Q: The target is a bacterial HEPN domain-containing protein: MSKKYATEIEANIERAEESLNAAKELFHKHYHDFAASRAYYAVFYAATAVLFCEGLSFSKHSAVISAFHQHVVKTGNVDKQCGKDLNWLFELRNVGDYGVTTHVPKQDAERAIEAPEHFLQAAKGVIDKYEL

The starting nanobody, numbered sequentially along its chain, is: EVQLVESGGGVVQPGGSLRLSCAASGFIFRIYSMSWVRQAPGKGPEWVSAIGSSGGSKYYADSVKGRFTISRDNSKNTLYLQMNSLRPEDTALYYCAKDLGSAYYYYFDISSQGTLVTVSS

Predicted starting complex, target first:
Amino acid sequence: MSKKYATEIEANIERAEESLNAAKELFHKHYHDFAASRAYYAVFYAATAVLFCEGLSFSKHSAVISAFHQHVVKTGNVDKQCGKDLNWLFELRNVGDYGVTTHVPKQDAERAIEAPEHFLQAAKGVIDKYEL
Amino acid sequence: EVQLVESGGGVVQPGGSLRLSCAASGFIFRIYSMSWVRQAPGKGPEWVSAIGSSGGSKYYADSVKGRFTISRDNSKNTLYLQMNSLRPEDTALYYCAKDLGSAYYYYFDISSQGTLVTVSS
């Protein structure tokens, strides 16, 4: 029944997968700021895909994050770690993109490329529930 | 219930070709990356190939590059592996797998029977 946003859901999942692959490549090449940024986009696109299942979309990153917490985390559709990782990756991306002289440490970048694996799995599980 | 049903295996001479199929149900196939994994007798599982959810990204183990081609048809919920220039070391039970997370992990659900490929000289 809920095929209204199937194209948007599929496109955002593909971008999430591509972003995570790019993040891992950048980490292995020692570009820790860029790796953290791509890792954030992996979870951002996955969250966006889930929100399309509820007919929601937003132009601002903070609105996507707020809506994901309210509609997906708070309702128990994903575990609380997903919400914590989304917040943490958003802040880490802000350090990498907007910090004046601050860089993402290697250990944070390493954790950043691992966290989206669980997040993406959880997001696909929610999409399965809505779309099957 | 997630179900993956492999087919297309058989006995073939070295240098021959086979096409494997994997029929998927119980999940939304088109949002998952998929992989082929093989297991030779007495050995652990070996990742062979993976394909992204849209079919745009394809990855191969070095041992099969240039000989195997992965593909998918999202309208039929079906994954394929075209195997050309087969060698005796390709002899194995072949499984398809639904990836959980990134393309760097392979997830292996042994609930399926797989499809046996035997390459004998």

A: Every structure here is modeled, so each effect on binding is a prediction rather than a measurement.

Q: What does Y32K+Y105N do to the nanobody?

A: Predicted binding is weaker, so the start remains the reference. Binder Y32 rests against target K124 and D128 and hydrogen-bonds to D128, while binder Y105 lies against target E117. Losing these rings may cost useful contact, but the variant cannot be placed reliably.

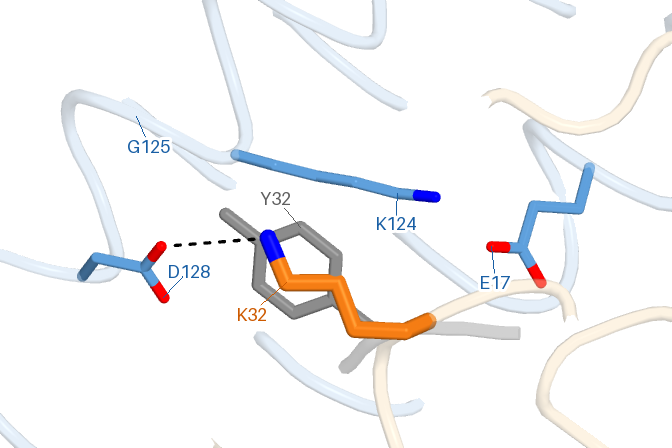
Y32K is shown with target K124 and D128, with the old side chain gray, the new one orange and target residues blue. Dashes in these pictures mark polar contacts in a single prediction; a bond that most other predictions lack is treated as absent in the text.

Q: What about F27Y+S33R?

A: This design is predicted to bind more weakly and is dropped. Binder F27 only grazes target D128 and L132, whereas S33 hydrogen-bonds to target E17. Arginine may be too long there despite its complementary charge, though no dependable pose confirms this.

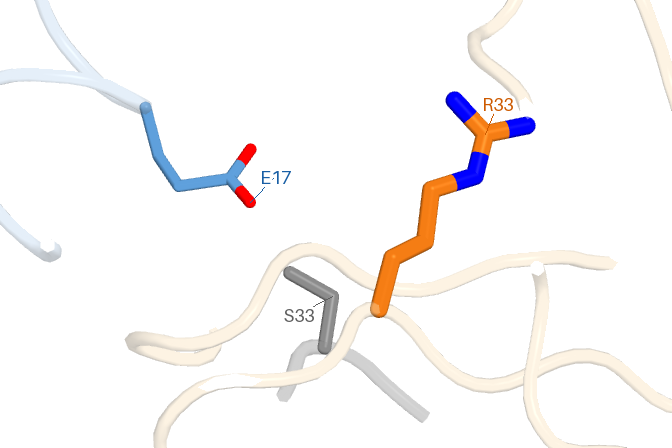
S33R is shown with target E17.

Q: And Y32V+S53R+Y105L?

A: Predicted binding is weaker than for the start, which stays the reference. Valine cannot reproduce Y32's hydrogen bond to target D128, arginine removes the S53 hydroxyl that bonds to target E17, and leucine replaces the ring against target E117. With the new pose uncertain, any of these could matter.

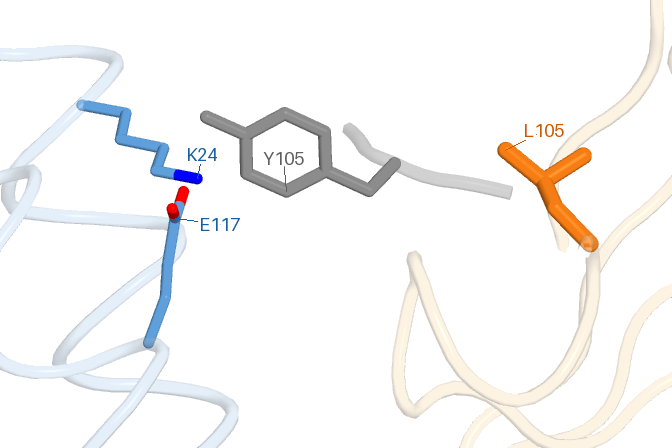
Y105L is laid onto the earlier design's pose, with target K24 and E117.

Q: How does S54G+A103G fare?

A: It is predicted to bind more tightly and becomes the reference. The contacts do not explain why. Binder position 54 gives up its hydrogen bond to target E14 and now only brushes it, position 103 loses a faint touch on target N21, and Y105 leaves target E117. Glycine might let the loops settle more comfortably.

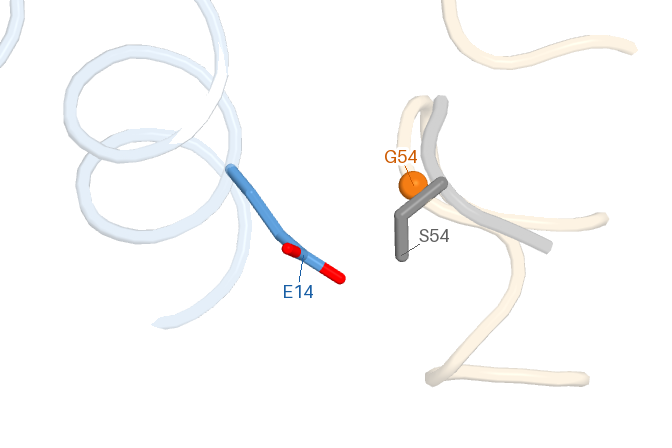
S54G is shown with target E14.

Q: What happens with G54Y+G55Y+Y104K?

A: Predicted binding is far weaker, and the reference holds. Binder G54 and G55 skim target E14, and Y104 now lies against target N21. The variant has no trustworthy pose, but adjacent tyrosines could crowd the glycine loop, and lysine may suit N21 less than a ring does.

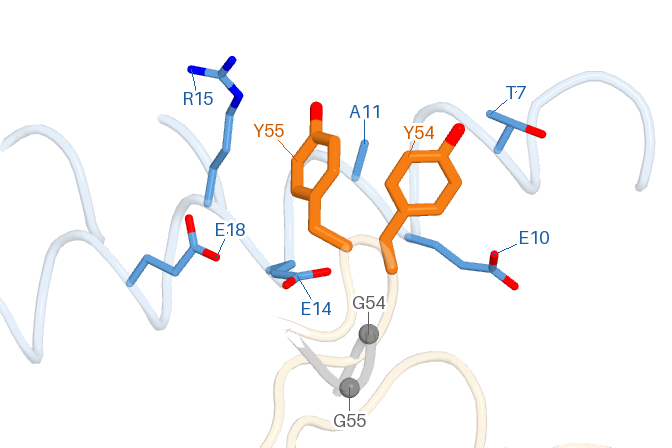
G54Y+G55Y is shown with target residues including E10, E14 and E18.

Q: And with I31W+G101N?

A: The design is predicted to bind far more weakly and is set aside. Binder I31 nestles against target K124 and I127, and the backbones of I31 and G101 both hydrogen-bond to that lysine. Larger side chains may disrupt this close fit, although their placement is unresolved.

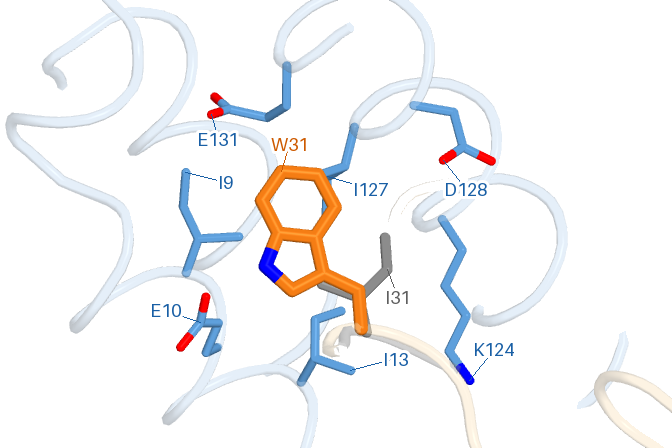
I31W is laid onto the earlier design's pose, with target residues including I13, K124 and I127.

Q: What does G52S+Y106I change?

A: Predicted binding is about the same, so neither substitution is kept. Binder G52 only grazes target E17, whereas S52 contacts and hydrogen-bonds to target E14, which also gains a bond from the binder's G56 backbone. Neither residue at binder position 106 has a steady contact. Added hydrogen bonds do not guarantee a predicted gain.

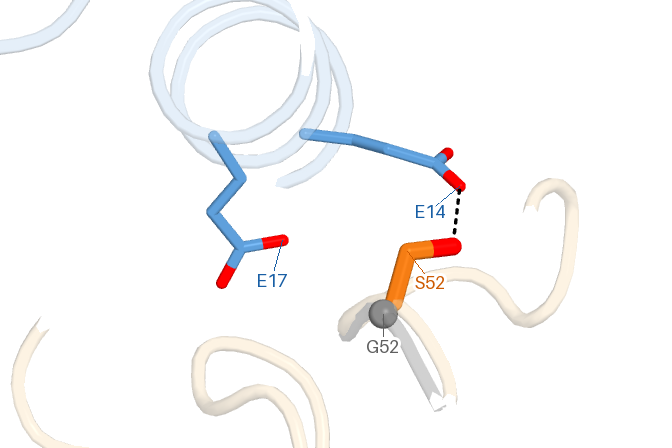
G52S is shown with target E14 and E17.

Q: How about S33W+S102Y?

A: Much weaker binding is predicted, leaving the reference unchanged. Binder S33 bonds to target E17 through both side chain and backbone, while S102 touches target L20 and bonds to N21 and E117. Large rings may not fit where these serines sit, but no reliable pose emerges.

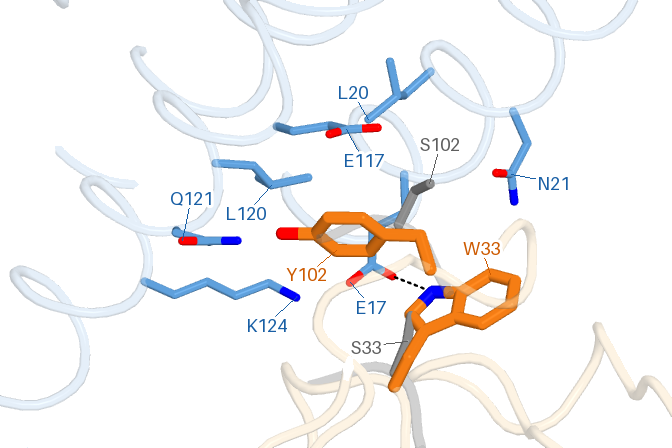
S33W+S102Y is shown with target residues including E17, L20, N21 and E117.

Q: What comes of I28Y+G54Y+G101I?

A: It is predicted to bind far more weakly and is discarded. Binder I28 lies against target I127, D128, E131 and L132, G54 skims target E14, and G101's backbone bonds to target K124. Each substitution adds bulk, so crowding is plausible, though the variant's position is uncertain.

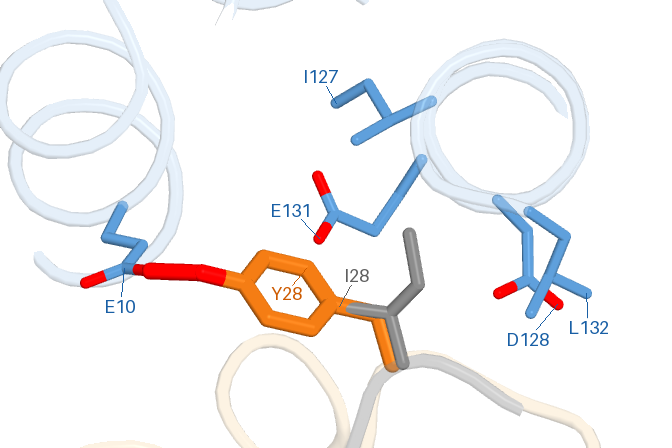
I28Y is shown with target residues including I127, D128, E131 and L132.

Q: And S33L+G52S?

A: Predicted binding is stronger, making this the reference. Binder L33 keeps the backbone bond to target E17 and replaces the hydroxyl bond with packing. S52 contacts and bonds to target E14, as the backbones of binder G54, G55 and G56 also form bonds to it. Binder Y59 loses its bond to target N21, and L100 leaves target Q121. Since G52S brings no gain alongside Y106I, leucine or the pairing may matter, but neither substitution is tested alone.

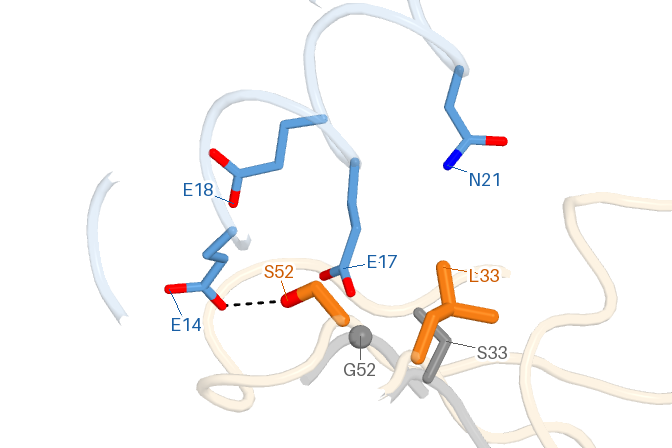
S33L+G52S is shown with target E14, E17, E18 and N21.

Q: What is the effect of I28T+L100K+Y104S?

A: This design is predicted to bind more tightly and takes over as the reference. T28 trades isoleucine's broad packing and backbone bond for a side-chain hydrogen bond to target D128. K100 brushes target Q121, where leucine has no steady contact, and S104 bonds to target K24 in place of tyrosine's bond to E25.

Binder G101 gains a backbone-to-backbone bond with target Q121, and G103's backbone bonds to target N21. Binder S102 gives up its bonds to N21 and settles against target E117, while L33 loses its packing on target E17. The loop around binder 100–104 may seat better, though no single substitution can be credited.

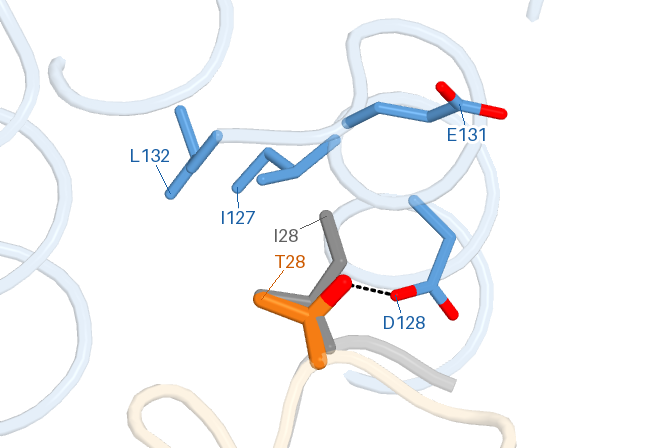
I28T is shown with target I127, D128, E131 and L132.

Q: How does R30H+L33R compare?

A: Predicted binding is far weaker, so the reference stands. H30 hydrogen-bonds to target E10 and E131 but lacks R30's salt bridge to E10 and its hold on target L132. R33 lies against target E17 but brings its positive charge near target K124. Binder S57 and Y59 also lose contact with target E18 and N21, respectively. Poorer charge matching is a likely contributor.

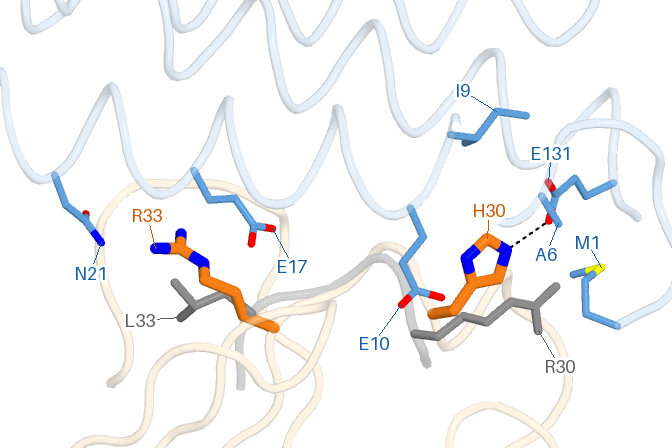
R30H+L33R is shown with target residues including E10, E17 and E131.

Q: What about G56M+Y107A?

A: It is predicted to bind more weakly and is not kept. M56 retains the backbone bond to target E14 and adds packing there, but A107 loses tyrosine's contact with target E117. That loss may outweigh the gain, or methionine may strain the glycine loop.

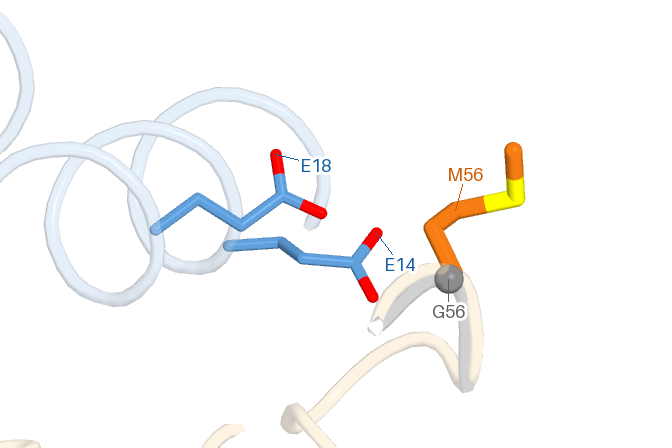
G56M is shown with target E14 and E18.

Q: And G56P+G103Q?

A: Far weaker binding is predicted, and the reference is retained. P56 touches target E14 but has no backbone NH to donate to it. Q103 lies against target E17 and L20, losing glycine's backbone bond to N21. Binder G55 and S57 also lose bonds to target E14 and E18, respectively, and new bonds from binder T28 and S53 apparently do not compensate.

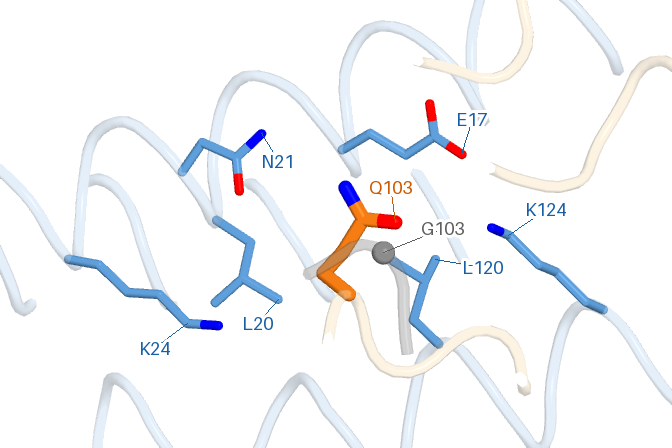
G103Q is shown with target residues including E17, L20 and N21.

Q: What does L33Y+Y106S do?

A: This design is predicted to bind far more weakly, so the reference stays. Binder L33 bonds to target E17 through its backbone, and binder Y106 rests against target K24. Tyrosine may be too bulky at position 33, and serine may be too short to replace the ring against K24, but the variant's placement is too uncertain to tell.

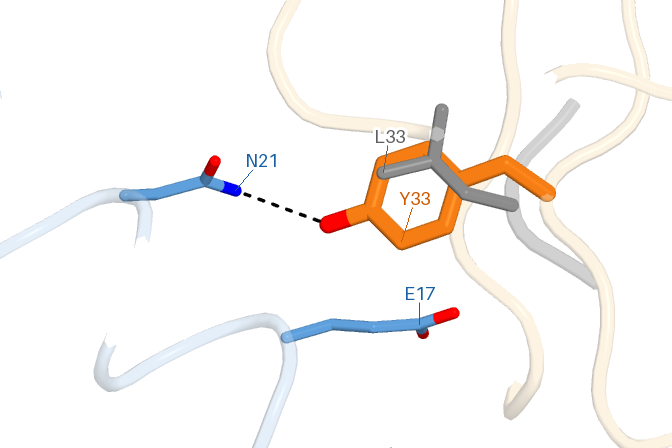
L33Y is shown with target E17 and N21.

Q: Which design is best overall?

A: It carries I28T+S33L+G52S+S54G+L100K+A103G+Y104S and is predicted to bind far more tightly than the start, with moderate confidence in its modeled interface. Its sequence is: EVQLVESGGGVVQPGGSLRLSCAASGFTFRIYLMSWVRQAPGKGPEWVSAISSGGGSKYYADSVKGRFTISRDNSKNTLYLQMNSLRPEDTALYYCAKDKGSGSYYYFDISSQGTLVTVSS

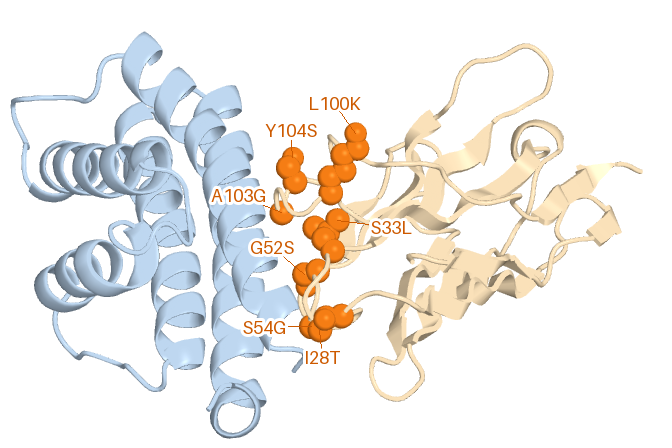
The whole final complex shows the target in pale blue and the binder in pale orange, with side chains that differ from the start as orange spheres.

Q: What does this target want from a binder?

A: The predictions favor close polar contact with its charged helices. Target E14 takes hydrogen bonds from a small serine at binder 52 and the glycine backbones at 54–56. Target E17 pairs with binder S53 and the backbone at 33, where leucine is accommodated, and target E18 pairs with binder S57. Binder R30 and D99 supply opposite charges for target E10 and K124.

Around target K124, I127 and D128, the favored binder offers hydrophobic I31, aromatic Y32 and the hydroxyl of T28. Small residues at binder 101–104 reach target Q121, E117, N21 and K24, while tyrosines at 105–107 cover N21, K24 and E117.

The predictions disfavor designs with arginine or aromatics at binder 33, bulk or proline in the glycine-rich loops, or the loss of R30, Y32 or Y107. These substitutions all come in combinations, so each positional preference is an inference.